# A nanobody against the H2TH domain of a Bacillota DNA glycosylase

The starting design was a 126-residue nanobody that laid its third binding loop, CDR3, across a helical face of the target, a DNA glycosylase/AP lyase H2TH DNA-binding domain-containing protein from Bacillota. The target sequence may represent just one domain of that protein. All structures and outcomes here came from computational prediction, and none was measured in an experiment.

Target sequence: MLDKARSKIDPLSDKFDFEYFKSLYSEEEKKISIKEFLATKQRIPGLGNGVLQDILFIAKIHPRRKMGTLSKEEFFALYTCVKNTLKEMTDKGGRDTEKDLFGNNGGYCTKLSAKTINDPCKVCEGNIIKEAYMGGNIYYCPNCQKK

Starting nanobody: DVQLVESGGGLVQAGGSLRLSCAASGFTFRNDIMYWGRQAPGKGREWVSGIRAYTGKTAYASSVKGRFTISRDNAKNTLYLQMNNLKPEDTALYYCVKSLIDTFLSDEELLLASYWGQGTQVTVSS

A model of the two together, with the target as the first chain:
Amino acid sequence: MLDKARSKIDPLSDKFDFEYFKSLYSEEEKKISIKEFLATKQRIPGLGNGVLQDILFIAKIHPRRKMGTLSKEEFFALYTCVKNTLKEMTDKGGRDTEKDLFGNNGGYCTKLSAKTINDPCKVCEGNIIKEAYMGGNIYYCPNCQKK
Amino acid sequence: DVQLVESGGGLVQAGGSLRLSCAASGFTFRNDIMYWGRQAPGKGREWVSGIRAYTGKTAYASSVKGRFTISRDNAKNTLYLQMNNLKPEDTALYYCVKSLIDTFLSDEELLLASYWGQGTQVTVSS
Repeated sequence: MLDKARSKIDPLSDKFDFEYFKSLYSEEEKKISIKEFLATKQRIPGLGNGVLQDILFIAKIHPRRKMGTLSKEEFFALYTCVKNTLKEMTDKGGRDTEKDLFGNNGGYCTKLSAKTINDPCKVCEGNIIKEAYMGGNIYYCPNCQKK
Repeated sequence: DVQLVESGGGLVQAGGSLRLSCAASGFTFRNDIMYWGRQAPGKGREWVSGIRAYTGKTAYASSVKGRFTISRDNAKNTLYLQMNNLKPEDTALYYCVKSLIDTFLSDEELLLASYWGQGTQVTVSS
């Protein structure tokens, strides 16, 4: 595959705007899942498996959802959630499920993680699902996050 | 399909009141943050008021705070806006808005990450 985006733009940078985010998506990505799009090929530096859980919960998109099924509005919502959630996590010193070099937990309270799996969904009060997918665990609310 | 149908608009004298309604269908209404938005002649769309799912917490644009009251009836899938002490600058097409994101949004985010109804016209004469 020919990779035209040789320098990856930091998602916290103002240069990571909606036009840049759109440039990461082409017709060849229609069949891959949202998790695959966000978390592979280093398309979005710093966005790993633990980070994407909350992004997708806030955007109301299931991690297995195929990229080609997103409406224009849903695609913009995904971009917005990527930017805003990563900024919040960074501003708060990382997720509460991880430690810095000094052993301190991050201040960002995760919505979907191993810490919250036994809590009801904060939106619909339904059960959160944990399952293995693409080499890690995904957590999602099946009522709120539609495939 | 998501459907948002507004009603209750009309012509009213300054200082008067109107109550807008929005009948919602095609989604689980109670799970979503809902807004009223508006567009005055020659202006962009802006949010007016929002109401969260479950908690019922509300937010208001500064221009309408204290005069407008948003509410929802989840059993009837209906969103309401009570508008009191109307002013000529409140003249606009008013829209029911379903957010796609589980947090309150800026005007630009709401415009692009939401579904909007067709609107109901409110005209306030001096």

Residues are numbered sequentially along each chain, not by an antibody scheme.

In CDR3, Ile101 sat among the target's Ile58, Ala77, Thr80 and Cys81, while Asp102 made a backbone-to-backbone hydrogen bond with Ile58. The nanobody's Leu100 lay against the target's Glu73 and Glu74, Tyr115 against Glu73, Leu112 against Phe76, and Ala113 against Ala77. Its Glu109 rested on the target's Thr80 and hydrogen-bonded to Asn84.

The other binding loops met loops of the target. In CDR1, the Asn31 backbone formed a hydrogen bond with the target's Lys60, and Asp32 formed a salt bridge with the same lysine. In CDR2, Tyr54 leaned on the target's Val123 and Cys124 and hydrogen-bonded to the Val123 backbone.

Each step made one change to the nanobody and was compared with the baseline, the best design up to that point.

## The flanks of CDR3

The first step changed serine 114 to aspartate, and the design ranked worse. The serine had only grazed the target's Glu73, and the variant could not be placed on the target with confidence. A negative charge beside a glutamate may have been repulsive. The starting design remained the baseline.

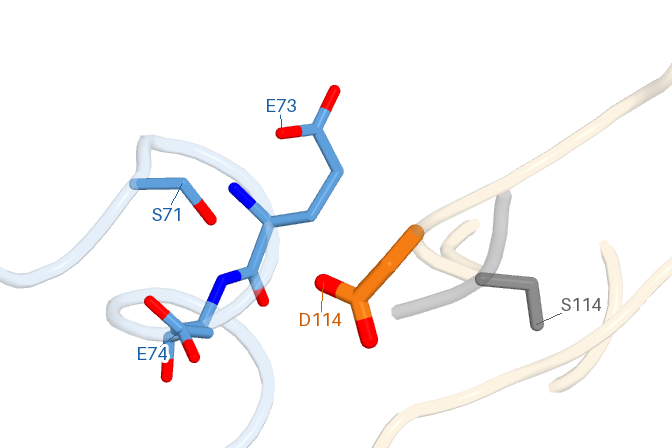
Serine 114 to aspartate, overlaid on the earlier pose near target Ser71, Glu73 and Glu74, with the old side chain gray, the new one orange and target residues blue. Here and below, any dashes link polar atoms that lie close in one sampled model; some don't hold up in repeat predictions, and the text doesn't count them.

Changing alanine 113 to phenylalanine was expected to reduce affinity. The alanine's methyl group had rested on the target's Ala77, whereas the variant had no reliable docking position. Two alanines in contact suggest a close approach, probably too close for an aromatic ring. Alanine stayed.

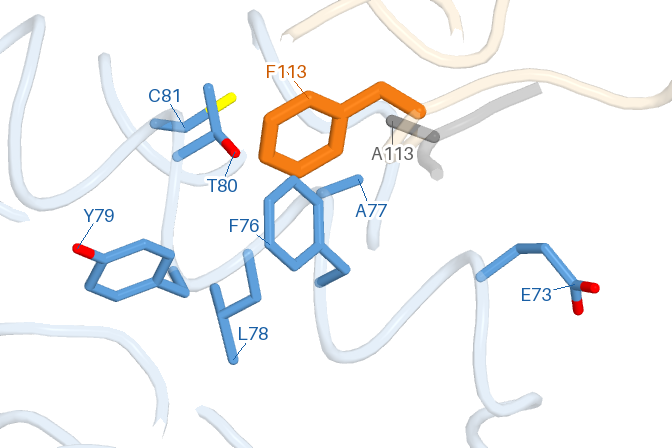
Alanine 113 to phenylalanine, overlaid on the earlier pose beside target Glu73, Phe76, Ala77 and Thr80.

With serine 99 changed to alanine, the modelled interface deteriorated. The serine had merely brushed the target's Lys60, so its contacts do not explain why the variant's placement became uncertain. Its hydroxyl may have helped to shape the loop, and the change was dropped.

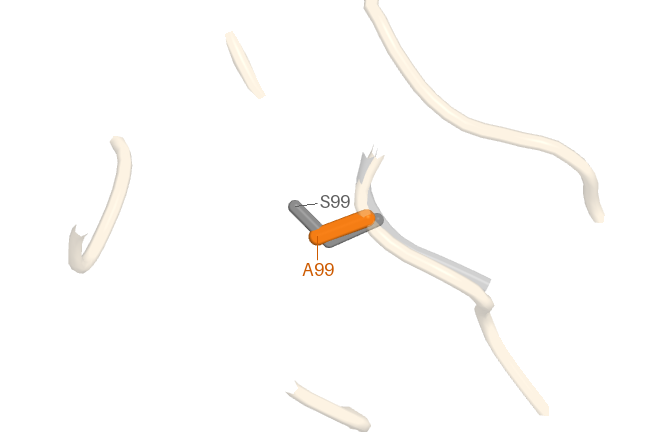
Serine 99 to alanine, with no target residue near enough to be drawn.

## CDR1 and the target's loops

Asparagine 31 to leucine improved the modelled interface. The hydrogen bond to the target's Lys60 survived, as a bond made through the backbone can when the side chain is replaced. The leucine added contact with the target's Cys124, and elsewhere the nanobody's Asp102 settled against Ile58. A hydrocarbon side chain plausibly suited the largely nonpolar cysteine better than an amide had. Leu31 entered the baseline.

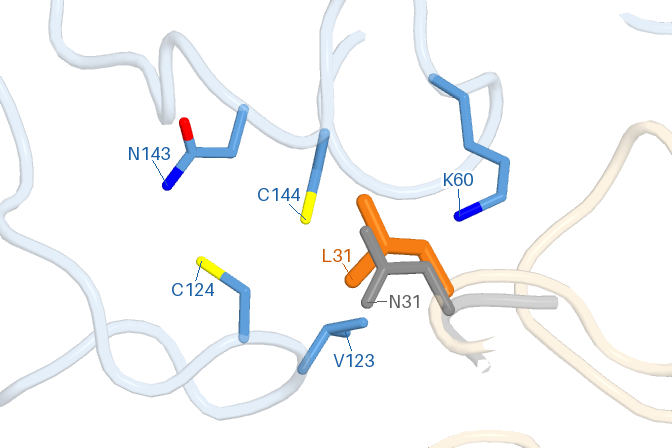
Asparagine 31 to leucine, with target Lys60, Val123, Cys124, Asn143 and Cys144.

## CDR3 on the helical face

When leucine 112 became isoleucine, the design ranked far worse. The leucine had lain against the target's Phe76, but no dependable complex emerged with its isomer. Isoleucine is similarly hydrophobic yet branches closer to the backbone, so shape and backbone preference were the likely issues. Leucine was retained.

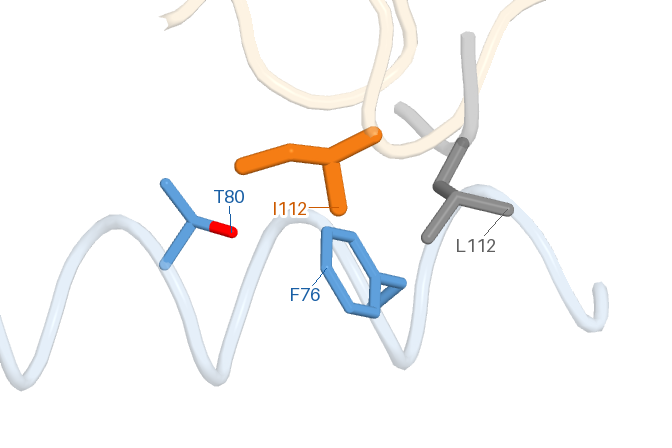
Leucine 112 to isoleucine, overlaid on the earlier pose by target Phe76 and Thr80.

Threonine 103 to methionine was expected to enhance affinity. The threonine had made no lasting contact with the target, while methionine reached Ile58 and Asn84. Its long, flexible side chain probably covered surface that the shorter residue had left open. Met103 joined Leu31 in the baseline.

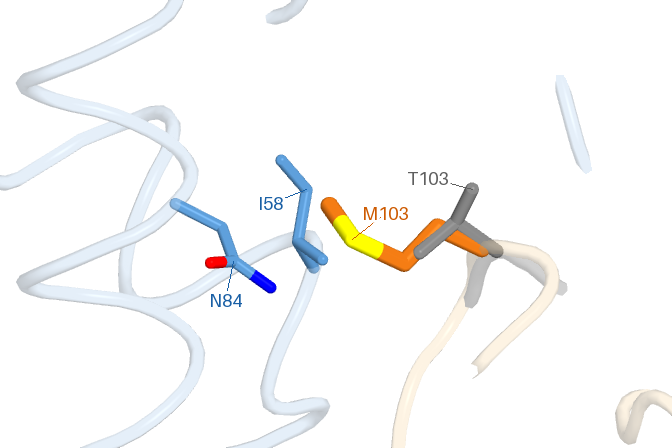
Threonine 103 to methionine, with target Ile58 and Asn84.

The modelled interface improved when isoleucine 101 was changed to valine. In this baseline the isoleucine touched the target's Ala77, Thr80 and Cys81. Valine kept Ala77 and Cys81, gave up Thr80 and met Ile58. Being one carbon smaller, it may have fitted more comfortably between the helices while remaining hydrophobic. Val101 was carried forward.

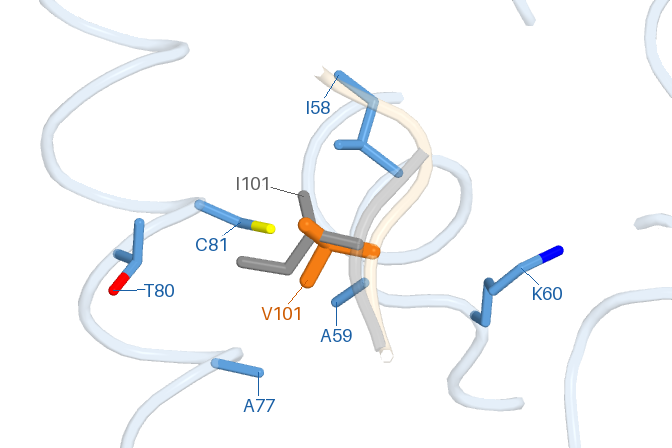
Isoleucine 101 to valine, among target Ile58, Ala77, Thr80 and Cys81.

Aspartate 102 to phenylalanine ranked far below the baseline. The backbone hydrogen bond and contact with the target's Ile58 both persisted, and the ring also reached Phe57, Lys60, Val123 and Cys144. Elsewhere, however, the nanobody lost the hydrogen bond from Leu31 to Lys60, the contact of Val101 with Ile58, and that of Tyr115 with Glu73. Its Lys98 also ended up near the target's Lys60, pairing like charges.

The ring seems to have gained its contacts at its neighbors' expense, and removing an acid near those lysines may have added to the cost. Aspartate was kept.

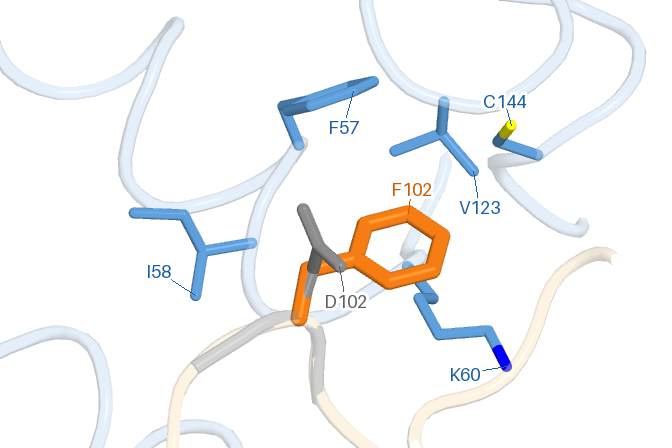
Aspartate 102 to phenylalanine, with target Phe57, Ile58, Lys60, Val123 and Cys144.

Changing alanine 113 to proline made the modelled interface deteriorate sharply. By then the alanine touched the target's Phe76 as well as Ala77, and with proline the binding arrangement was unresolved. Proline restricts the backbone and lacks an amide hydrogen. Together with the phenylalanine result, this suggested a need for a small residue with an ordinary backbone, and alanine stayed.

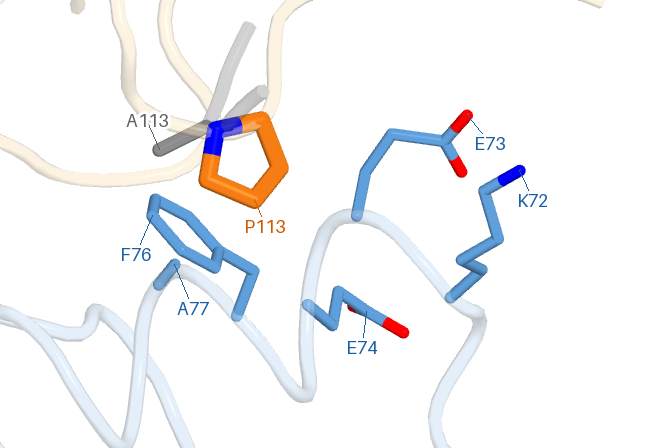
Alanine 113 to proline, overlaid on the earlier pose near target Glu73, Phe76 and Ala77.

A large drop in affinity was predicted for glutamate 109 to leucine. The glutamate had rested against the target's Thr80 and hydrogen-bonded to Asn84, and the variant could not be positioned reliably. A leucine side chain cannot form that bond, which may have helped to secure this stretch of CDR3. The baseline kept glutamate.

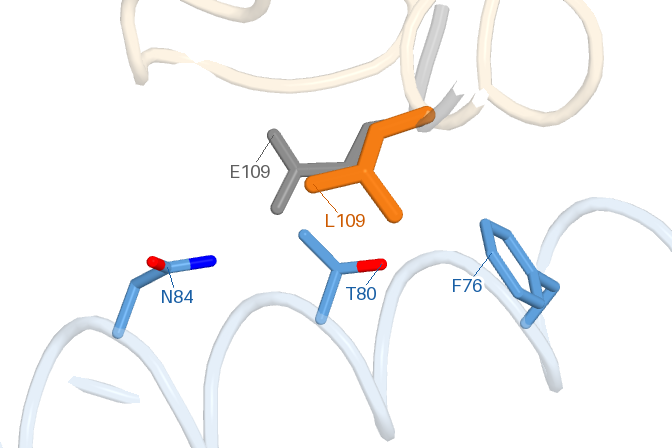
Glutamate 109 to leucine, with target Phe76, Thr80 and Asn84.

Leucine 100 to proline also ranked far worse. The leucine had lain across the target's Glu73 and Glu74, presumably on the hydrocarbon portions of their side chains. No trustworthy placement was found with proline, which has less reach and could have distorted the backbone leading into Val101. The change was discarded.

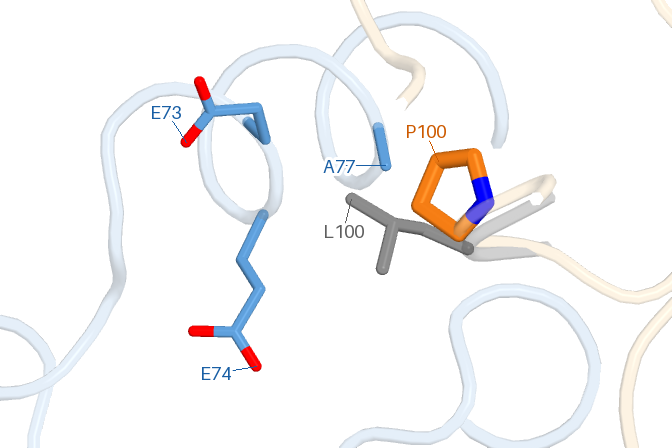
Leucine 100 to proline, with target Glu73, Glu74 and Ala77.

After leucine 105 was changed to aspartate, the modelled interface deteriorated greatly. The leucine had only skimmed the target's Thr80, yet the variant's position on the target was uncertain. So light a contact does not account for the result, and the leucine may instead have supported the fold of CDR3. It stayed in the baseline.

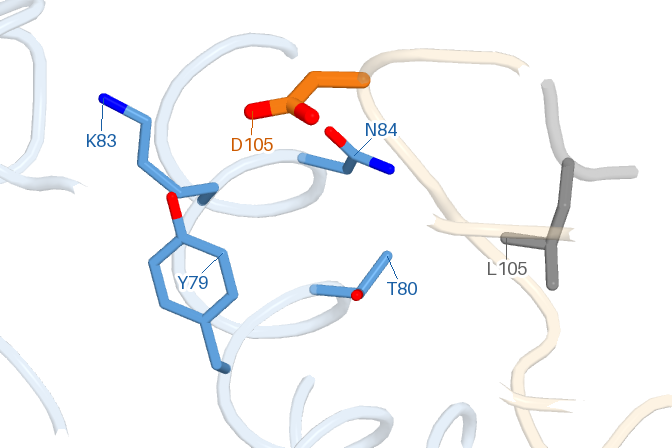
Leucine 105 to aspartate, overlaid on the earlier pose near target Tyr79, Thr80, Lys83 and Asn84.

## CDR2 beside the target's Lys122 and Val123

Tyrosine 54 to glycine ranked better. In the baseline the tyrosine pressed against the target's Lys122 and Val123, while glycine made only glancing contact with them. Lost contact does not itself explain a gain, but removing the side chain may have relieved crowding or allowed a backbone shape that other residues find difficult. Gly54 was added to the baseline.

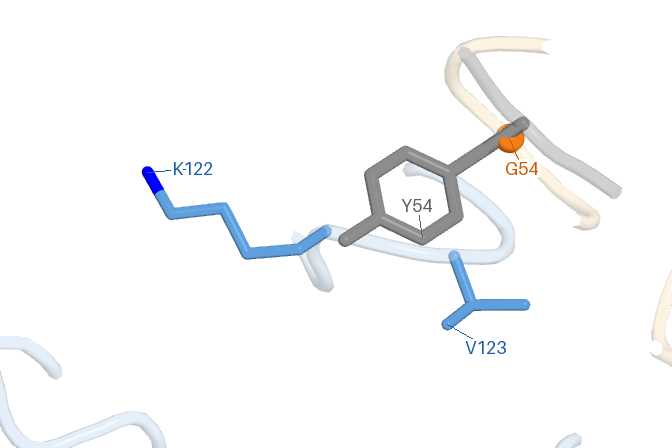
Tyrosine 54 to glycine, with target Lys122 and Val123.

The next step, glycine 54 to serine, was expected to reduce affinity substantially. Where glycine had hardly met the target, serine hydrogen-bonded to the Lys122 backbone and rested on Val123, and the nanobody moved on the target. The new bond may have come at the price of a poorer overall fit. Since glycine outranked both a large and a small side chain, its flexibility or lack of bulk probably mattered, and it was retained.

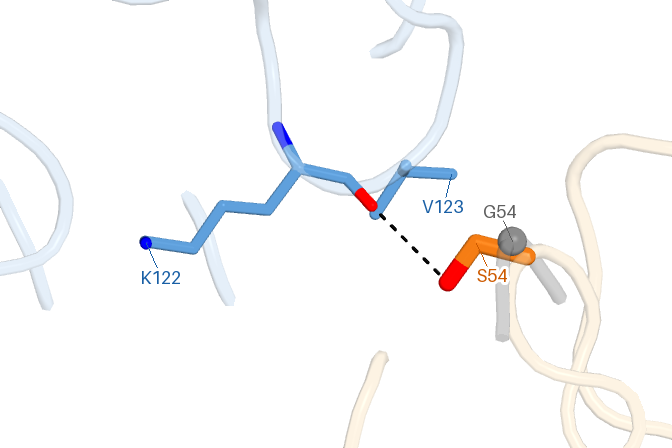
Glycine 54 to serine, with target Lys122 and Val123.

## Nonpolar side chains of CDR3

Leucine 100 to tyrosine left the design ranked far worse. Tyrosine kept the contact with the target's Glu73 but lost Glu74, while the nanobody's Met103 gained contact with Cys81. Neither this flat ring nor proline had substituted well, suggesting that a flexible aliphatic side chain fitted best across the two glutamates. Leucine stayed.

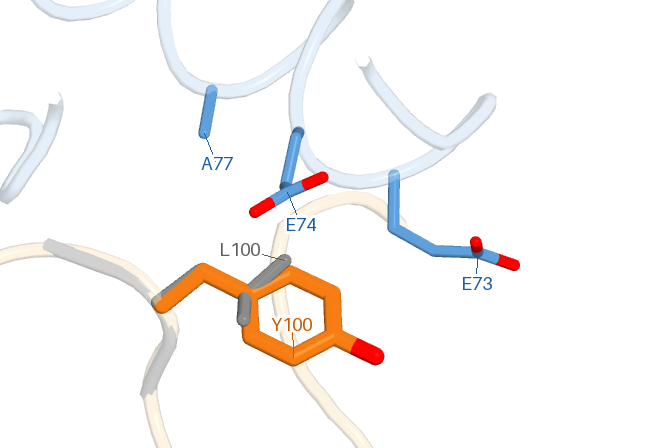
Leucine 100 to tyrosine, with target Glu73, Glu74 and Ala77.

With leucine 105 changed to serine, the modelled interface deteriorated markedly. The leucine had lightly touched the target's Thr80 and Asn84, and the variant again lacked a well-defined placement. Serine is neutral, so charge alone was unlikely to explain the earlier aspartate result. Both changes removed hydrophobic bulk that may have braced the loop. The baseline was unchanged.

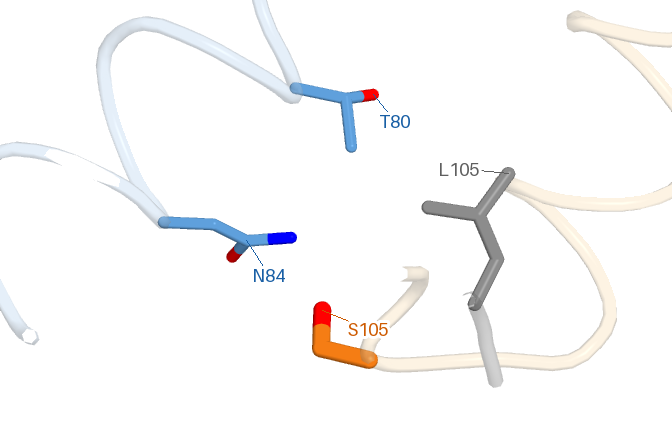
Leucine 105 to serine, overlaid on the earlier pose by target Thr80 and Asn84.

Changing valine 101 back to isoleucine was predicted to reduce affinity greatly. Isoleucine kept valine's contacts with the target's Ile58, Ala77 and Cys81 and added Thr80. Valine had thus ranked higher both with and without Gly54. In each comparison only isoleucine reached Thr80, consistent with its extra carbon crowding the site. Valine was kept.

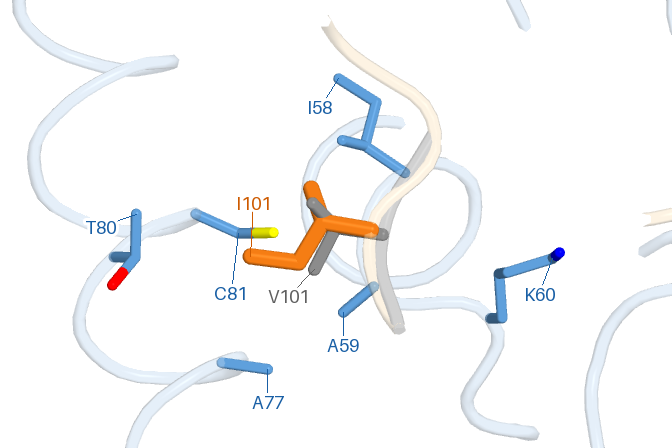
Valine 101 to isoleucine, among target Ile58, Ala77, Thr80 and Cys81.

## The whole interface

The best design overall carried four changes: asparagine 31 to leucine, tyrosine 54 to glycine, isoleucine 101 to valine and threonine 103 to methionine. It ranked far better than the starting design, and its interface was predicted with confidence. In this complex, Leu31 lay against the target's Val123 and Cys144 as well as Cys124.

Final nanobody: DVQLVESGGGLVQAGGSLRLSCAASGFTFRLDIMYWGRQAPGKGREWVSGIRAGTGKTAYASSVKGRFTISRDNAKNTLYLQMNNLKPEDTALYYCVKSLVDMFLSDEELLLASYWGQGTQVTVSS

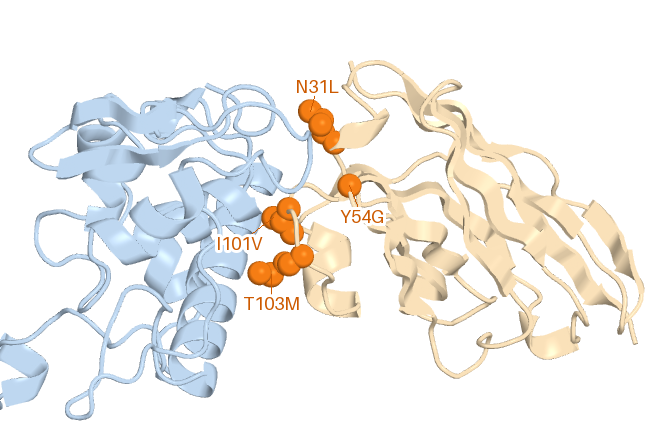
The whole final complex, with the target pale blue, the nanobody pale orange and the side chains that differ from the start as orange spheres.

## What the target wants from a binder

On the helical face, the predictions favored closely sized nonpolar side chains in CDR3. Val101 suited the site formed by the target's Ile58, Ala77 and Cys81, and the longer Met103 reached Ile58 and Asn84. Leu100 was preferred over the target's Glu73 and Glu74, Leu112 against Phe76, and the small Ala113 against Phe76 and Ala77. Leu105 and Ser99 were worth keeping despite their sparse contacts.

The favored polar residues were Glu109, hydrogen-bonded to the target's Asn84, and Asp102, whose backbone paired with that of Ile58. The nanobody's Asp32 kept its salt bridge to Lys60 and Tyr115 its contact with Glu73, though neither position was varied. At the target's loops, the predictions favored a hydrophobic residue at nanobody position 31 and no side chain at 54.

The predictions argued against aromatic rings at nanobody positions 100, 102 and 113, proline at 100 or 113, isoleucine at 101 or 112, small polar residues at 105, leucine at 109, and an acid at 114 beside the target's Glu73. Phe102, Ser54 and Ile101 each added contacts and still ranked far worse, so an extra contact appeared useful only when the rest of the interface could accommodate it.